The target is an HNH endonuclease from Streptomyces.

Target sequence: MTAAAELLAPGGECAVCKEHADERVLVSLVEVGSGPGHSVHGCLPCARRRAASQFAPSWLAEDLAVIDAERGGTDS

Starting minibinder: SPSKKELAREWLKETAKKIYKILKKNGEKVIESIIEEVGDENVPGLSMYLIEYDKEIARKFLKRWLELKAQ

All structures and effects described here are computed predictions, judged at the binding interface rather than measured.

The first candidate, K4R/K5R/E37Q, is predicted to be beneficial. In the binder's first helix, R4 keeps the lysine's salt bridge to target D63 and its contact with W59, while trading L26 for L29. R5 gives up a salt bridge to target E31 and only grazes that area. In the second helix, Q37 retains the hydrogen bond to target Q54 and the contact with F55, and adds S53. Removing a charge while keeping a hydrogen-bonding group may suit this uncharged stretch of loop, though no substitution is tested alone. This becomes the current lead.

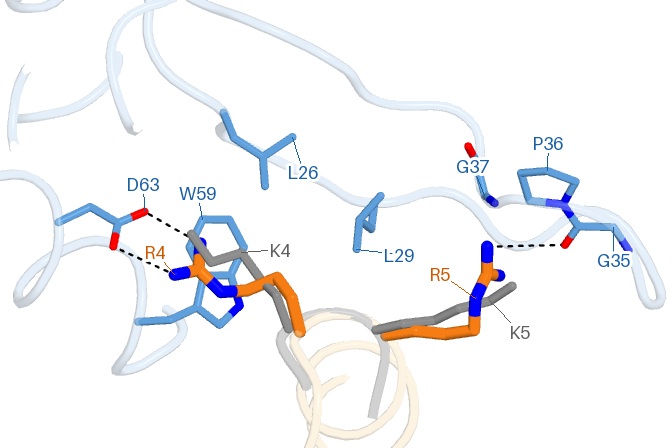
K4R and K5R near target L29, W59 and D63, with old side chains in gray, new ones in orange and target residues in blue. Throughout, dashed lines are the polar contacts of just the one model drawn; some don't hold up in repeat predictions, and the text doesn't count them.

A8M/I22V/E36D is also expected to help. A8, in the first helix, reaches only target L29, whereas the longer methionine lies against S28, L29, P57 and W59. Binder V22 loses the isoleucine's contact with target F55, position 36 stays off the interface, and R5 gains a hydrogen bond to the backbone of target P36. Fuller coverage of a mostly hydrophobic patch by M8 is a plausible, unisolated cause. All three substitutions are carried into the current lead.

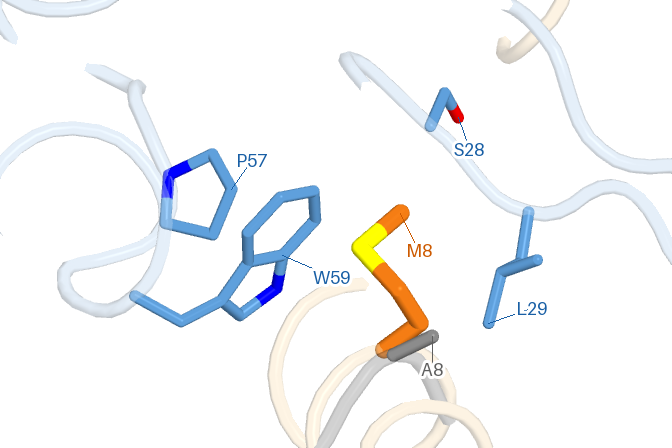
A8M among target S28, L29, P57 and W59.

Q37E/I51M/K63N is predicted to be deleterious. Binder E37 touches the same target residues as the glutamine and still hydrogen-bonds to Q54, while positions 51 and 63 lie away from the target. The contacts do not explain the result, although the restored negative charge is a suspect. The current lead stays.

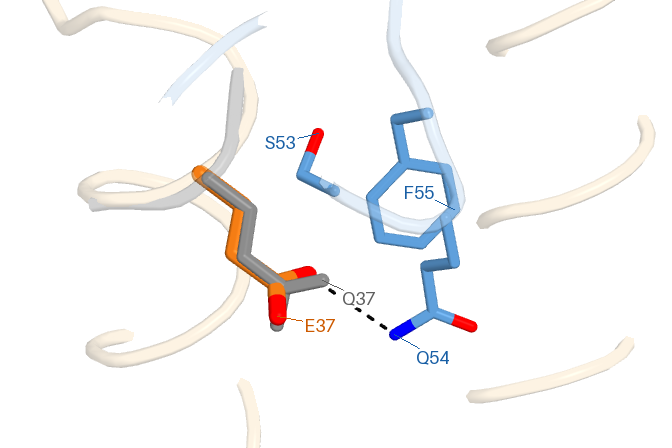
Q37E beside target S53, Q54 and F55.

The predicted effect of R4K/R5K/M8V is neutral. Binder K4 preserves the salt bridge to target D63, and K5 exchanges the P36 hydrogen bond for contact with target E31. V8 still meets target L29 and W59 but falls short of S28 and P57, so the wider reach of methionine seems dispensable in this combination. The candidate is not kept.

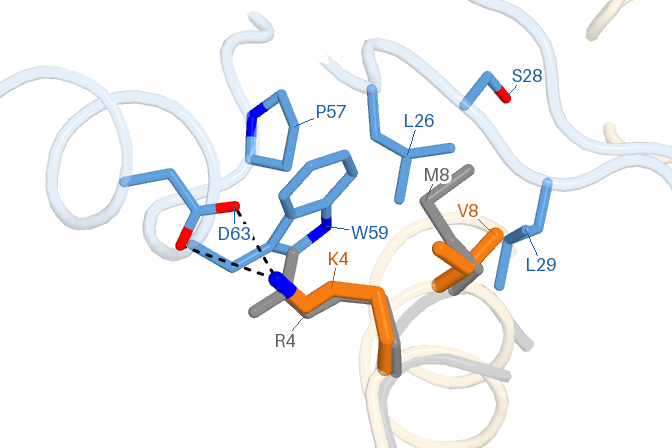
R4K and M8V with target L26, S28, L29, P57, W59 and D63.

L7V/Q37I/E41P is expected to hurt badly and is dropped. No reliable binding arrangement emerges, so the new contacts are unknown. In the current lead, binder L7 rests on target W59, Q37 hydrogen-bonds to Q54, and E41, in the third helix, lies across S28, V30 and V40 while forming a salt bridge with R50. Neither isoleucine nor proline can supply those polar interactions, and proline may also disturb the helix.

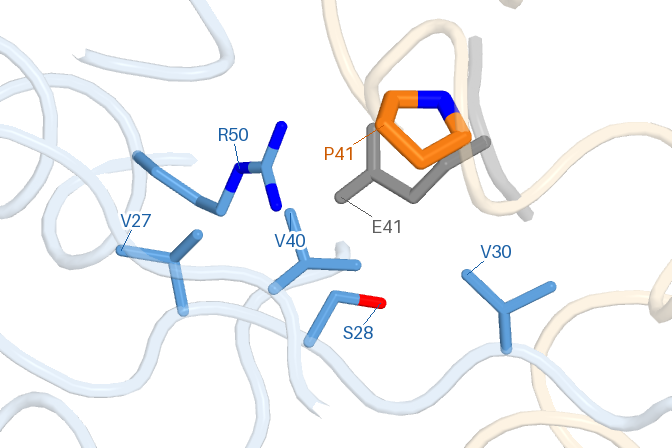
E41P with target V27, S28, V30, V40 and R50.

M8F/I34K/E41Y is likewise predicted to be strongly deleterious. Binder Y41 touches target V16, V27, S28 and V40, but offers R50 a hydrogen bond in place of the salt bridge. The rigid ring of F8 misses target P57 and W59, and K34, in the second helix, largely loses the isoleucine's contact with F55. Binder Q37 also loses its hydrogen bond to target Q54. Any of these losses could contribute, and the current lead stands.

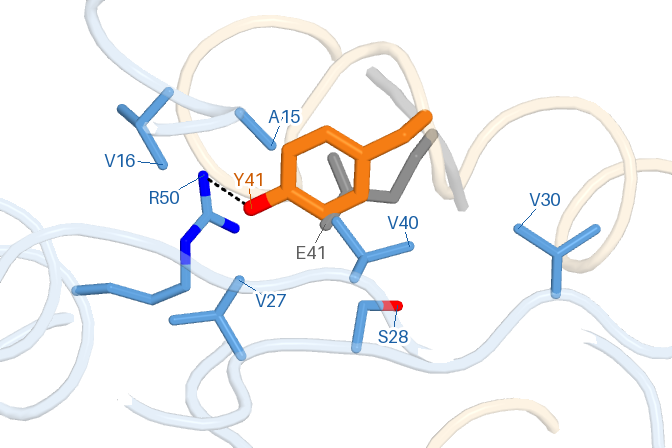
E41Y near target V16, V27, S28, V40 and R50.

For Q37P/V38A/E41D, the prediction is again strongly deleterious. Binder D41 keeps the salt bridge to target R50 and hydrogen-bonds to S28, but the shorter side chain no longer covers V30 and V40. P37 replaces the Q54 hydrogen bond with a backbone one to target S53, and A38 still meets F55, with less hydrophobic surface than valine. Charge at 41 may not be enough, though proline in the second helix could equally be responsible. None of these is retained.

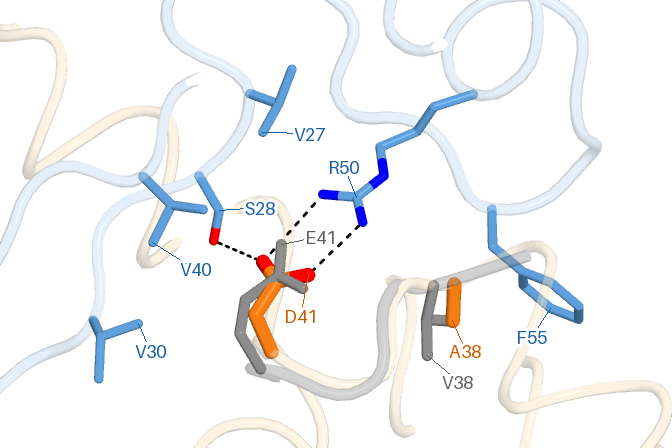
E41D and V38A with target S28, V30, V40, R50 and F55.

R5A/E52K/K55E is predicted to be neutral. Binder A5 cannot make the hydrogen bond to target P36 and only brushes L29 and E31, which suggests that this bond matters little. The charge reversals at binder positions 52 and 55 are outside the interface. The current lead is unchanged.

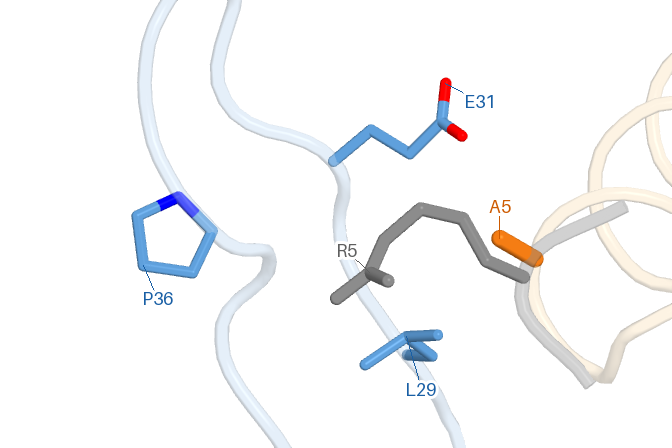
R5A near target L29, E31 and P36.

R4K/Q37E/G39D is expected to hurt substantially. Binder K4 loses target L29 but holds W59 and D63, and E37 keeps its hydrogen bond to Q54. D39, in the loop after the second helix, even adds a salt bridge to target R50, which the glycine scarcely reaches. The contacts give no clear explanation. The loop may need glycine's flexibility, or extra acids near binder E41 may be unfavorable. The candidate is set aside.

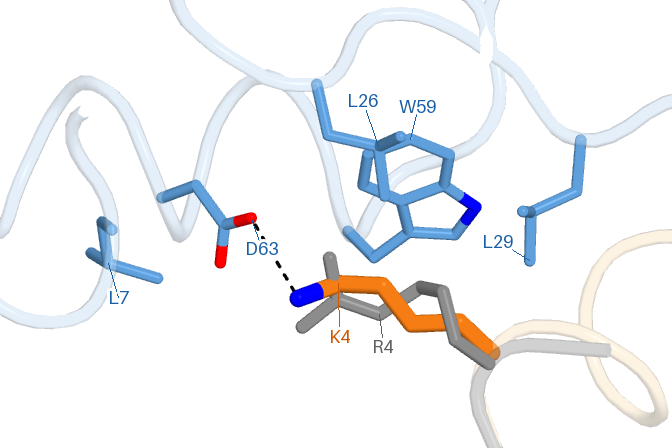
R4K with target L26, L29, W59 and D63.

A strongly deleterious effect is predicted for R4Q/R5Q/V38I. Binder Q4 reduces the salt bridge with target D63 to a hydrogen bond and leaves L29 and W59, while Q5 turns to target L29 and S39. I38 still touches target F55, but the binder settles differently, and its T15 and I34 lose that ring. The missing charge at 4 or the extra bulk at 38 could underlie the movement. The current lead remains.

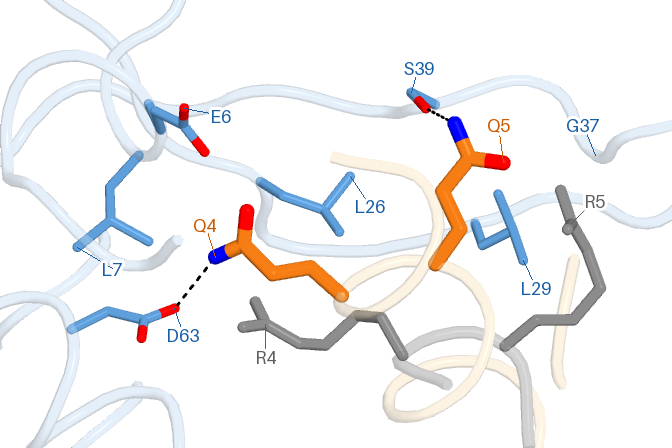
R4Q and R5Q among target L7, L26, L29, S39 and D63.

R4K/R5H/K18N is expected to make no real difference and is not adopted. Binder K4 maintains the salt bridge to target D63, and H5 rests against L29 instead of bonding to P36. Further along the first helix, N18 mostly withdraws from target F55 as binder I19 comes into contact with it, possibly compensating.

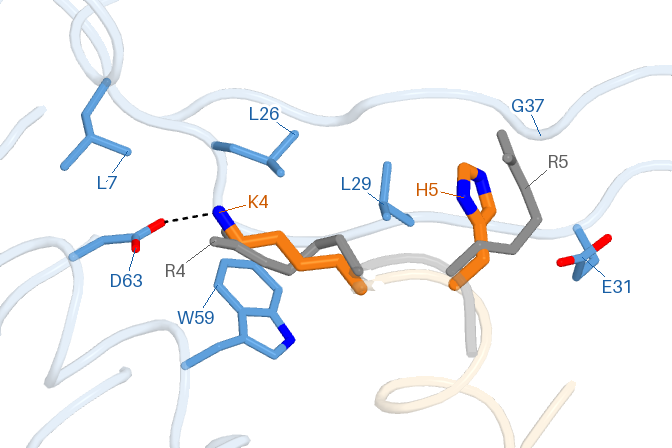
R4K and R5H near target L29, E31, W59 and D63.

R4K/R9K/E41Q is predicted to be highly deleterious. Binder K9, though still positive, loses the arginine's salt bridge to target E31. Q41 is about the size of glutamate but uncharged, and it loses target R50, S28 and V30, keeping only V40. Since R4K also appears in neutral candidates, positions 9 and 41 are the likelier causes. The candidate is discarded.

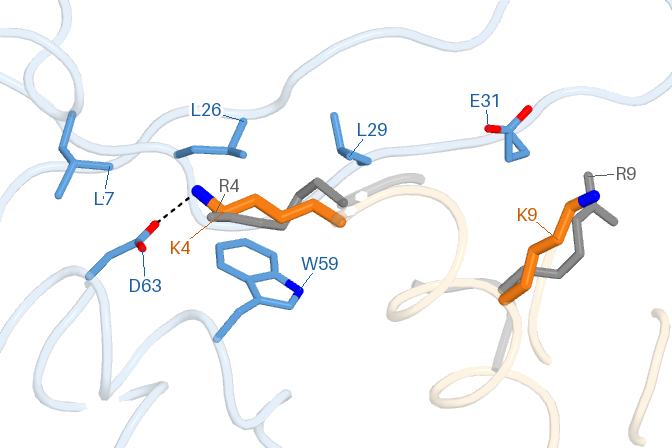
R4K and R9K with target L29, E31, W59 and D63.

L7I/R9Q/V38G is also expected to hurt a great deal. Binder I7 keeps the contact with target W59, but Q9 cannot form the salt bridge to E31. G38 has no side chain to set against target F55, and glycine tends to destabilize helices. Either loss might account for the result, and the current lead is kept.

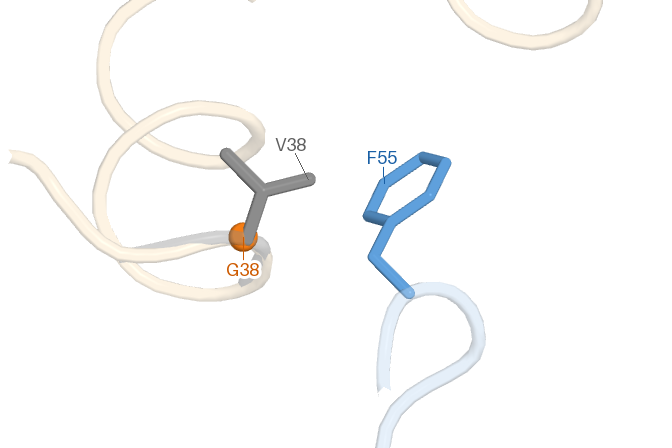
V38G next to target F55.

R4I/R5M/Q37E is predicted to be deleterious. Binder I4 covers target L29 and W59 but cannot pair with D63, M5 trades the P36 hydrogen bond for contact with L29 and E31, and E37 reproduces the glutamine's contacts. Hydrophobic contact apparently fails to offset the lost salt bridge, the added charge at 37, or both. These substitutions go no further.

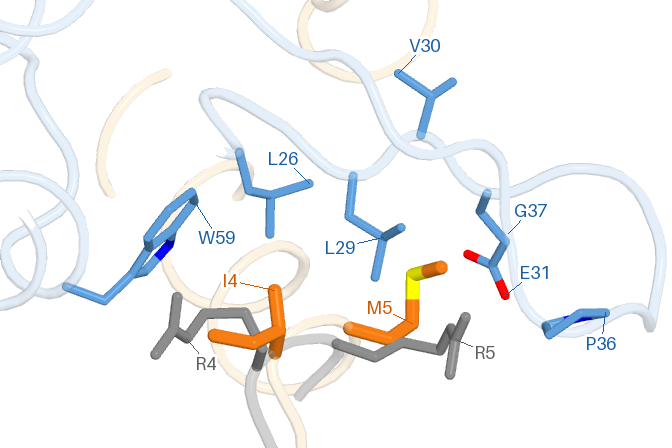
R4I and R5M near target L29, E31, P36 and W59.

R4K/R5T/N42L comes out neutral in the prediction. Binder K4 again pairs with target D63, while T5 makes only glancing contacts. In the third helix, L42 touches target S28 without the asparagine's hydrogen bond, and binder E41 picks up a hydrogen bond to that serine, perhaps making up for it. The current lead holds.

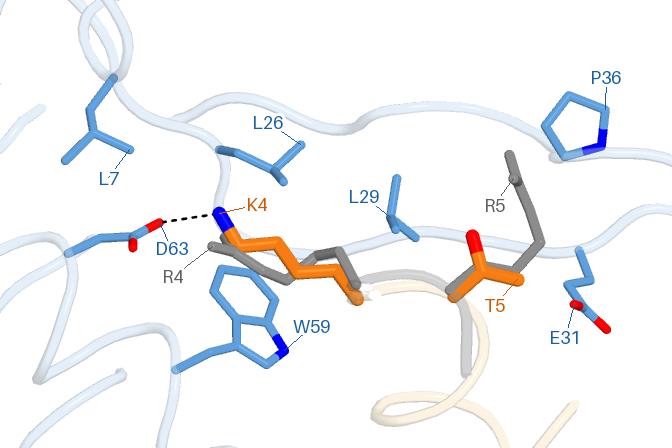
R4K and R5T with target L29, E31, P36, W59 and D63.

R5Q/Q37M/E41A is expected to hurt severely. Binder A41 loses the salt bridge to target R50 and the contacts with V30 and V40. M37 stays against target F55 and makes backbone hydrogen bonds to R50 and S53, but loses the one to Q54, while Q5 hardly engages the target. The binder moves, and its W11 loses a hydrogen bond to the backbone of target F55. Because position 5 tolerates varied side chains, the changes at 41 and 37 are the likelier causes. The candidate is rejected.

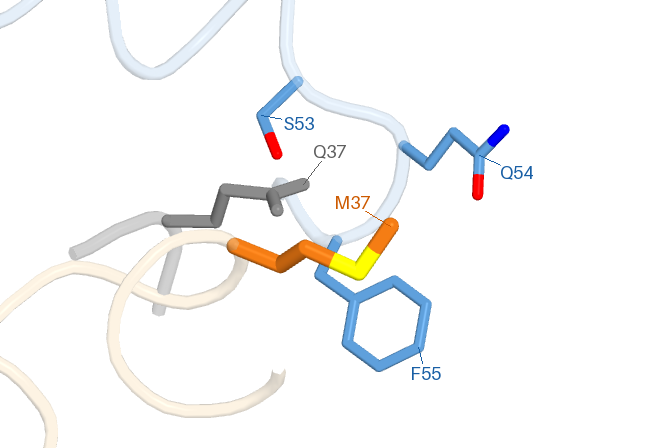
Q37M beside target S53, Q54 and F55.

The best design overall carries K4R/K5R/A8M/I22V/E36D/E37Q. It is predicted to improve on the start, and its interface is modelled with confidence.

Final sequence: SPSRRELMREWLKETAKKIYKVLKKNGEKVIESIIDQVGDENVPGLSMYLIEYDKEIARKFLKRWLELKAQ

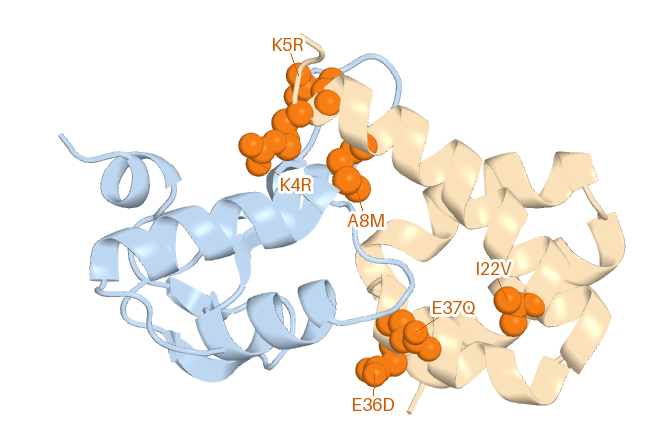
The final complex, with the target in pale blue, the binder in pale orange and side chains that differ from the start as orange spheres.

The predictions favor a binder that covers two hydrophobic areas of the target and holds salt bridges around them. Target F55 is surrounded by binder W11, T15, K18, I34, Q37 and V38, with W11 also hydrogen-bonding to its backbone. Target L29, P57 and W59 are covered by R4, L7, M8 and W11 together. Position 8 suits methionine, with valine tolerated in one combination. The favored charged residues are arginine or lysine at 4 for target D63, arginine at 9 for E31, and glutamate at 41, which reaches R50 while lying across V30 and V40. Glutamine is preferred at 37, facing target Q54, whereas position 5 is permissive.

Although the substitutions are only tested in groups, the predictions argue against replacing binder R9, V38 or E41, since every candidate that does so fares much worse. They also disfavor removing the positive charge at 4, placing acids at 37 or 39, and putting proline into the interface helices.